Editing a minibinder against tagatose-6-phosphate kinase

The starting design is a 63-residue minibinder that lays two helices against tagatose-6-phosphate kinase from Halanaerobiaceae.

Target sequence: MIKTLTLNPALDKTIIVEDFKIDSLNRIKKVFRDAGGKGINVSKMISNLGGITTASGFLGGDAGSFIKNELEKENIKHDFIEVEGETRTNLKMVDKIQNTFTDINEKGVYVSNNKLNEIKKELFSDLNKGDILVLSGSVPDGVEANIYQELIEIAHQKEVKTILDADGVLFENALKACPSLIKPNEHELALYYGRDFNNQEEMIEAAKEFFRYGVEKIMLSLGKEGAVFLTEEEVIKIEALELDVKSTFGAGDAMVAGLAIALENNLKINEMITLAAACSSASLINEGTEMGKKEDVNNLKNKIRYYYI

Starting binder sequence: MREEDRGLSPEEREEARRRRRLRFAISFLPYAIEQYGKTKNPKYKRRLARIIAYLIEKIAELL

Co-folded model of the target and the binder:
């Protein structure tokens, strides 16, 4: 079973406007609402592939109810903990005339210590040895920056494997608890080390230090340059496909979903990297905010190329 | 680049990186030792032993 945690979900509200004018009345042409959050996107992708998943986190108010209803329509199990206040809305304004994209984000909910203790208990109530916990995204107010560190430690006690897709202080603290798999990108790696990298080889060598901290697997995502998968024994370059990219929305989360399925099923490394890259690619060719389709994943798997370094 | 390193010379940036890595290792080591004593997972216990040895070496290097 794969459980995803989204501590700071959002209702993503996209509005279409034409020729937005400051200090004036503007009228919305179209509006779209989506259940947002990195872990939620991972669960959506797992569900598209026919996997078993439960989405977890904090939700509140009408925005929270919308997110629950969207997940139920997709037949995605969830066990979100109700919090006071309302799940944040991220307003995304698209001006079709000026071709501009503007984000106006609400502040998230406050999460009390009682709710934190509740989610720590509930999150692990149905997780067993060999299950996968996905930890991704930011945290709301009231949640300390060591939360992922604490959760990974509990996961080790239950022999639950963890995938960490976070950055900054959340990432640094979580490393101390030895996540099973991490998925940094070039920017996140540079931020951690406080330096830029001149080439891919430098990034690979820098990433190898994480094995000394007990990390088992690393997927270093490189955007249009593909990815590099690392273990203590192997370094594998995954070539990017030439794609008609429609949207980059959720491509990283789709990759995490593929990695989670591969870990759950104990796939060989070559099958794991092929599935993860195909999931990401399937999302890239999908328009809007929908995650990649199973048919596209199956077709793209056969096109993924990789080589050992 | 970290925001806090903006405006530093190359030598000052290198020292800032060294200090951050030293602080990370110093904070990690006692946590790793505590988890080593608590865990009943034998694979995790062996991994923690390797981590502890590495952190001691890294601290000595960065001092």
């Amino acid at each position: 079973m794969i459980k995803t945690l989204t501590l700071n979900p959002a209702l993503d509200k996209t509005i279409i406007v034409e020729d937005f004018k400051i200090d004036s009345l503007n009228r919305i042409k179209k509006v779209f609402r989506d259940a947002g959050g990195k872990g939620i996107n991972v669960s959506k992708m797992i569900s598209n592939l026919g996997g078993i998943t439960t989405a977890s986190g904090f939700l509140g108010g009408d925005a929270g109810s919308f997110i629950k209803n969207e997940l139920e329509k997709e037949n995605i199990k969830h066990d979100f903990i109700e919090v006071e206040g309302e799940t944040r809305t991220n307003l995304k304004m698209v001006d079709k005339i000026q071709n501009t994209f503007t984000d106006i984000n609400e502040k998230g909910v406050y999460v009390s210590n009682n709710k934190l203790n509740e989610i720590k208990k509930e999150l692990f109530s149905d997780l067993n040895k060999g299950d996968i916990l996905v930890l991704s995204g930011s945290v709301p107010d009231g949640v300390e920056a060591n939360i992922y560190q604490e959760l990974i430690e509990i996961a080790h006690q239950k022999e639950v494997k963890t995938i960490l897709d976070a950055d900054g202080v959340l990432f640094e603290n979580a490393l101390k608890a030895c996540p099973s798999l991490i998925k940094p990108n070039e920017h996140e790696l540079a931020l951690y080390y406080g330096r830029d990298f001149n080439n891919q080889e430098e990034m690979i060598e820098a990433a190898k230090e994480f094995f000394r901290y007990g990390v088992e697997k690393i997927m270093l995502s490189l955007g249009k340059e593909g990815a590099v998968f690392l273990t203590e024994e192997e370094v594998i370059k995954i070539e990017a496909l030439e794609l008609d990219v429609k949207s980059t929305f959720g491509a990283g989360d789709a990759m995490v979903a593929g990695l989670a399925i591969a870990l759950e099923n104990n796939l060989k490394i070559n099958e794991m990297i092929t599935l993860a890259a195909a999931c990401s690619s399937a999302s890239l060719i999908n328009e809007g905010t929908e995650m990649g389709k199973k048919e596209d994943v199956n077709n793209l798997k056969n096109k993924i190329r990789y080589y050992y370094i | 680049m970290r925001e806090e390193d903006r405006g530093l010379s190359p030598e000052e940036r290198e020292e800032a990186r060294r200090r951050r890595r030293l602080r990370f290792a110093i904070s990690f080591l006692p946590y790793a030792i505590e988890q080593y004593g608590k865990t009943k997972n034998p694979k995790y216990k062996r991994r923690l032993a390797r981590i502890i040895a590495y952190l001691i070496e890294k601290i000595a290097e960065l001092l």

The binder's F24 and F28, on helix 1, and I51, Y54 and L55, on helix 2, gather around the target's Y213. Binder Y31 and Y44 meet target E153, while salt bridges link binder R2 to target E172, binder R21 and K58 to target E209, and binder R47 to target E216.

All structures and outcomes here are computed predictions, with no experiment behind them. Each variant edits the binder and is compared with the reference, the best design so far.

The first variant is Y44R, on helix 2. The tyrosine rests against target E153, H156 and C178 and hydrogen bonds to E153. Predicted affinity is much lower, and the binder can no longer be placed reliably. Arginine could in principle pair with the glutamate, but its flexible chain is probably a poor substitute for a flat ring.

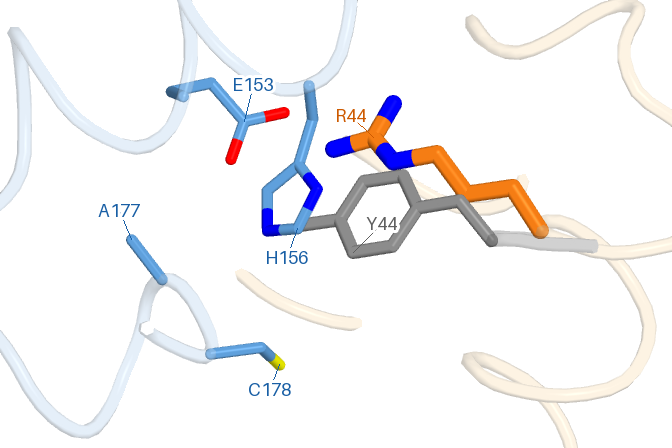
Y44R laid onto the earlier design's pose, with the old side chain gray, the new one orange and target E153, H156, A177 and C178 blue. The close-ups each come from a single predicted structure, whose polar contacts are dashed; the description keeps to bonds found in a majority of the models.

A25N changes a helix 1 alanine that has no lasting contact with the target. Predicted affinity is higher, and this variant becomes the reference. The asparagine touches target Y213 and hydrogen bonds to it, which likely explains the gain. Elsewhere, binder Q35 takes over hydrogen bonding to target E153 from binder Y31 and Y44, and Y44 stops resting against that glutamate.

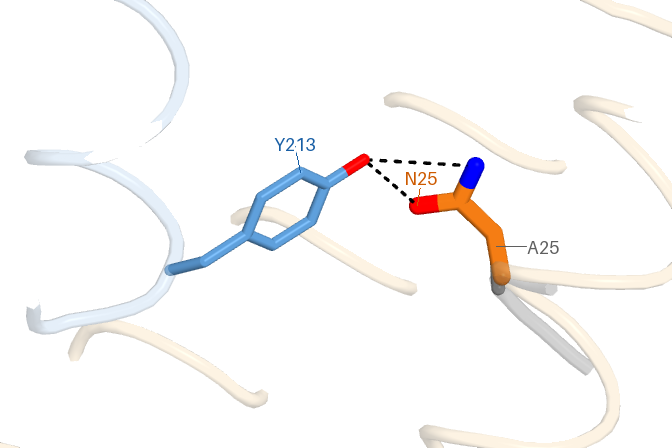
A25N beside target Y213.

With N25 carried forward, D5E+Y54A alters a loop aspartate that grazes target G194 and a helix 2 tyrosine that lies against target E209, R212 and Y213, hydrogen bonding to E209. The pair gives much lower predicted affinity. E5 still only grazes G194, while A54 reaches just R212. Binder R21 loses its salt bridge, and binder K58 sits near the like charge of target R212. Removing the ring is the likelier cause, though the edits are not separated.

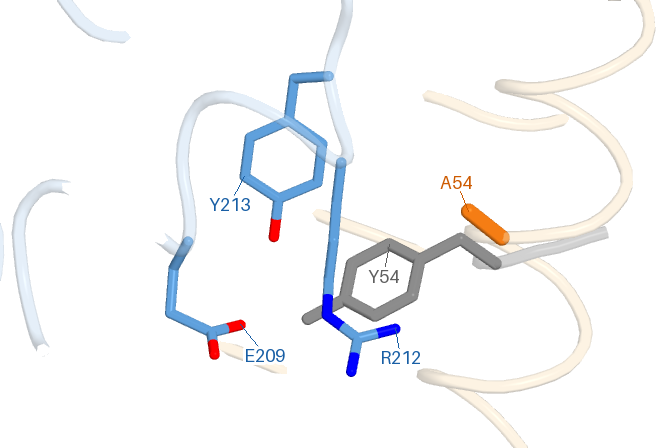
Y54A with target E209, R212 and Y213.

In S27Y+I51Y, the helix 1 serine being replaced hydrogen bonds to target K176, and the helix 2 isoleucine contacts target Y213 and G214. Predicted affinity comes out far lower, with no dependable binding pose. Either added ring might crowd a closely fitted interface.

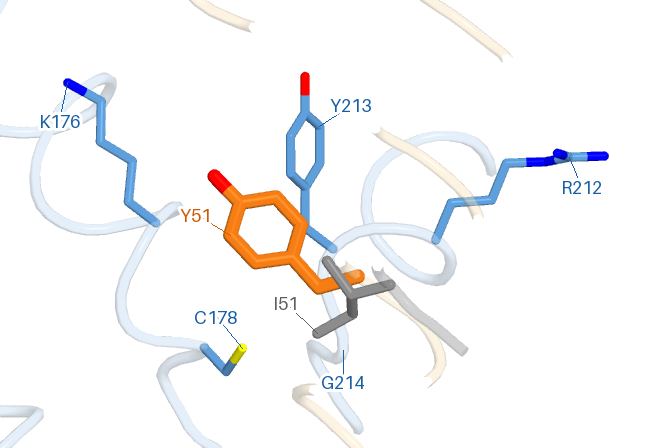
I51Y among target K176, C178, R212, Y213 and G214.

F24W+Y54M replaces the helix 1 phenylalanine that touches target E172, L175, K176 and Y213, along with the tyrosine spanning target E209, R212 and Y213. The result is much lower predicted affinity. W24 keeps most of the old packing and hydrogen bonds to the backbone of E172. M54 retains R212 and Y213 but loses E209, having no hydroxyl to offer it. As with D5E+Y54A, binder R21 loses its salt bridge and binder K58 nears target R212. That repetition suggests Y54 helps organize this charged patch, although the tryptophan may also cost something.

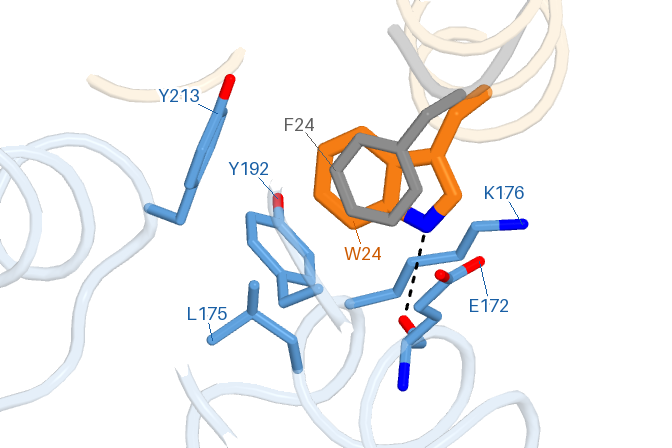
F24W with target E172, L175, K176, Y192 and Y213.

Y44N edits the helix 2 tyrosine, which in the current reference leans on target H156 and C178. Predicted affinity is far lower, and no trustworthy pose emerges. Both a long and a short polar replacement fare badly, and the reference already lacks this tyrosine's hydrogen bond to target E153, so ring packing is probably what matters.

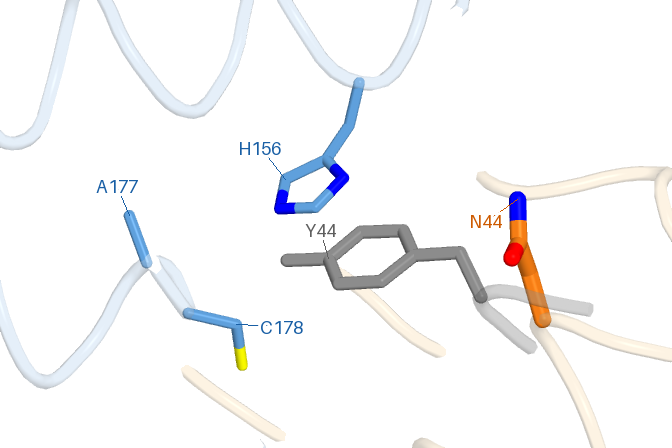
Y44N laid onto the earlier design's pose, near target H156, A177 and C178.

F28L+I51F moves an aromatic ring from helix 1 to helix 2. Beforehand, F28 touches target K176 and Y213, and I51 touches target Y213 and G214. This variant has much lower predicted affinity, and its placement is too uncertain to read contacts from. The pair stays hydrophobic, which suggests that the shape at each position matters.

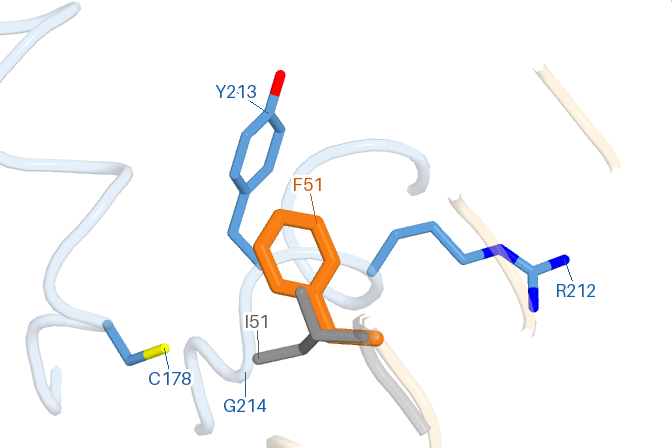
I51F with target C178, R212, Y213 and G214.

I51L swaps the same isoleucine, against target Y213 and G214, for its isomer. Predicted affinity is lower by a wide margin. Leucine keeps Y213 but loses G214, and binder R47 trades its packing against G214 for hydrogen bonds to the backbones of target C178 and G214. These modest shifts do not explain so large a drop. Possibly the site prefers a side chain that branches right next to the backbone, as isoleucine does.

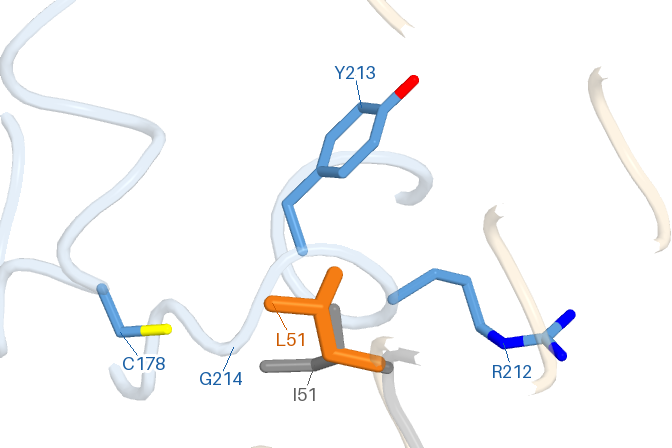
I51L with target C178, R212, Y213 and G214.

I51Q puts a polar amide where the isoleucine meets target Y213 and G214. Here predicted affinity is lower. Glutamine still touches Y213 and hydrogen bonds to the backbones of target K176 and Y213, and binder K43 gains a salt bridge to target E216. However, binder F24 loses target L175 and K176, and binder S27 loses its bond to K176. The new polar contacts apparently do not repay that loosening of helix 1.

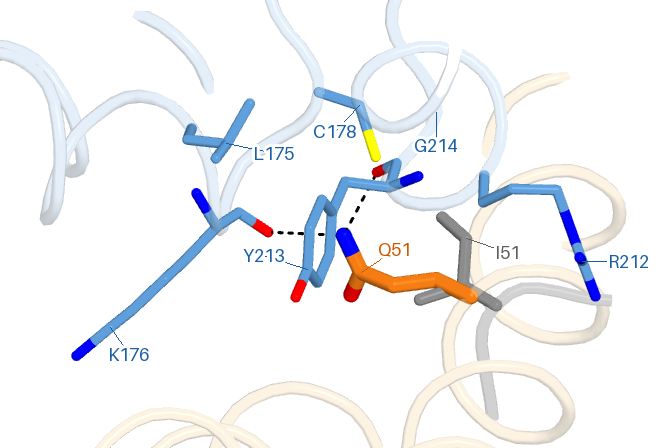
I51Q among target L175, K176, C178, R212, Y213 and G214.

Y31H shrinks a helix 1 ring that lies against target Q149 and K176. Predicted affinity is about the same, and the reference stays. Histidine keeps K176 and hydrogen bonds to target Q149 and E153. Binder Q35 gives up its bond to E153, while binder T39 gains one to target Q157. The exchanges may roughly cancel, particularly as polar groups must shed water to pair up.

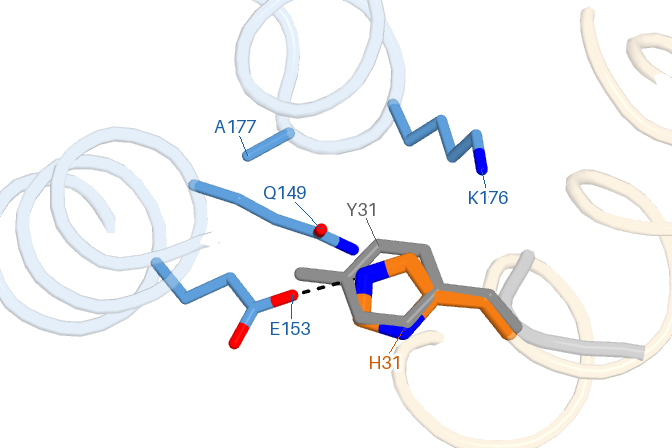
Y31H with target Q149, E153, K176 and A177.

M1V changes the binder's first residue, a loop methionine with no settled partner on the target. Predicted affinity is essentially unchanged, and the edit is not kept. Valine only brushes target D196, so this position is probably too peripheral to matter much.

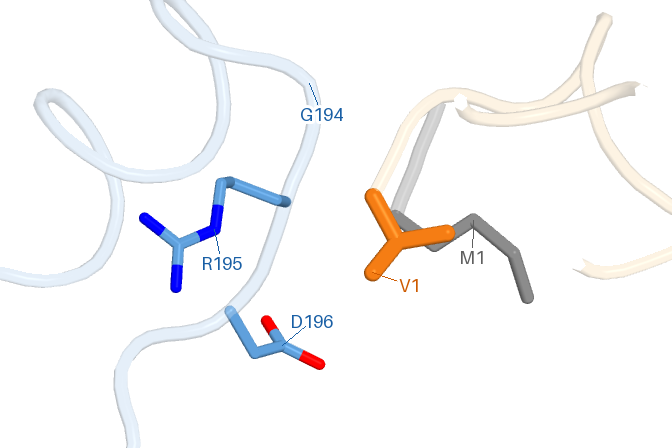
M1V near target G194, R195 and D196.

R20G+F24L makes two edits in helix 1, where the arginine skims target G194 and the phenylalanine nestles among target E172, L175, K176 and Y213. Together they leave predicted affinity much lower. G20 makes no stable contact, L24 touches only target E172 and Y192, and binder R2 loses its hydrogen bond to the backbone of target L191. Leucine seems unable to span the ring's site, and glycine can destabilize a helix, so either edit could be responsible.

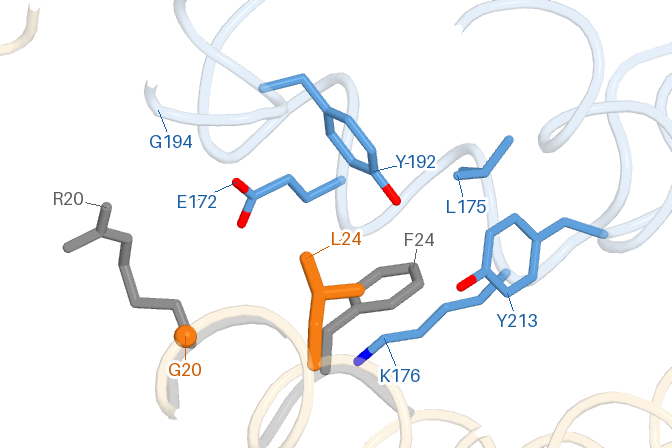
R20G+F24L with target E172, L175, K176, Y192, G194 and Y213.

R47K+I51V trims two helix 2 side chains. The arginine lies against target G214 and forms a salt bridge with target E216, and the isoleucine contacts target Y213 and G214. Predicted affinity is higher, making this the new reference, with N25 retained. K47 keeps the salt bridge, touches target C178 and G214, and hydrogen bonds to the backbone of G214. V51 contacts only Y213, and binder Y31 and Y44 regain their hydrogen bonds to target E153 as binder Q35 loses its own.

Valine gives up G214 just as leucine does, but it shares isoleucine's early branch and may leave room for the lysine a helical turn away. Neither edit can be credited alone.

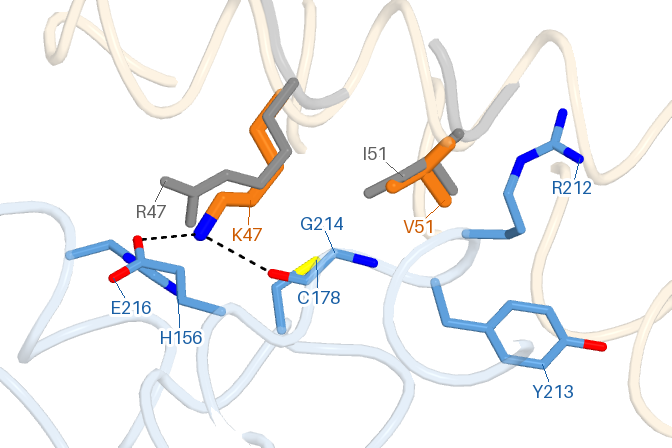
R47K+I51V with target H156, C178, R212, Y213, G214 and E216.

R21N+Y31L edits helix 1 of this new reference. R21 touches target Y193, pairs with target E209 and hydrogen bonds to target Y213, while Y31 contacts target Q149, E153 and K176, with a hydrogen bond to E153. Predicted affinity hardly moves, and the reference stands. N21 only just reaches Y213, L31 keeps only K176, and binder Y44 loses E153. Binder Q35 and T39 now hydrogen bond to target Q157, and binder F28 reaches target L175. These gains may compensate, though the contacts do not fully explain the tolerance.

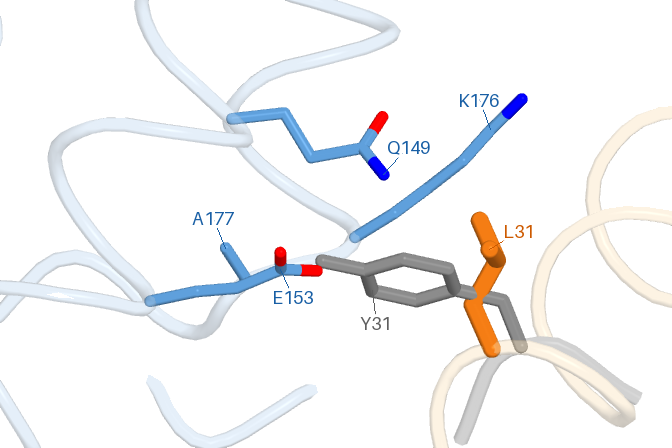
Y31L with target Q149, E153, K176 and A177.

The best design overall is A25N+R47K+I51V, with a confidently modelled interface and much higher predicted affinity than the start.

Final binder sequence: MREEDRGLSPEEREEARRRRRLRFNISFLPYAIEQYGKTKNPKYKRKLARVIAYLIEKIAELL

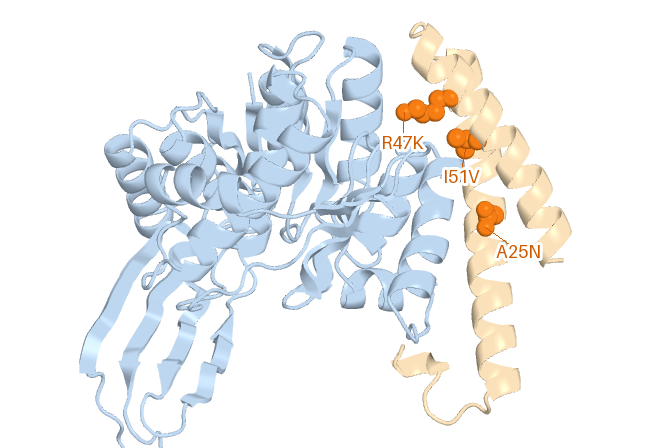
The whole final complex, with the target pale blue, the binder pale orange and the side chains changed by A25N+R47K+I51V as orange spheres.

The predictions favor a binder that closely surrounds target Y213, with a hydrogen-bonding asparagine at binder position 25 and a compact, early-branching hydrophobic residue at 51, best seen as valine together with a lysine at 47 that pairs with target E216. They favor tyrosine at 44, against target H156 and C178. They also support keeping binder F24 and F28 against target K176 and Y213, and binder Y54 beside target E209, though that evidence comes from paired edits. Binder positions 1, 21 and 31 tolerate the replacements tried.

The changes to avoid, on these predictions, are removing the central rings and putting leucine, glutamine or probably an aromatic residue at 51. Extra hydrogen bonds appear to help little when they come at the cost of the central packing.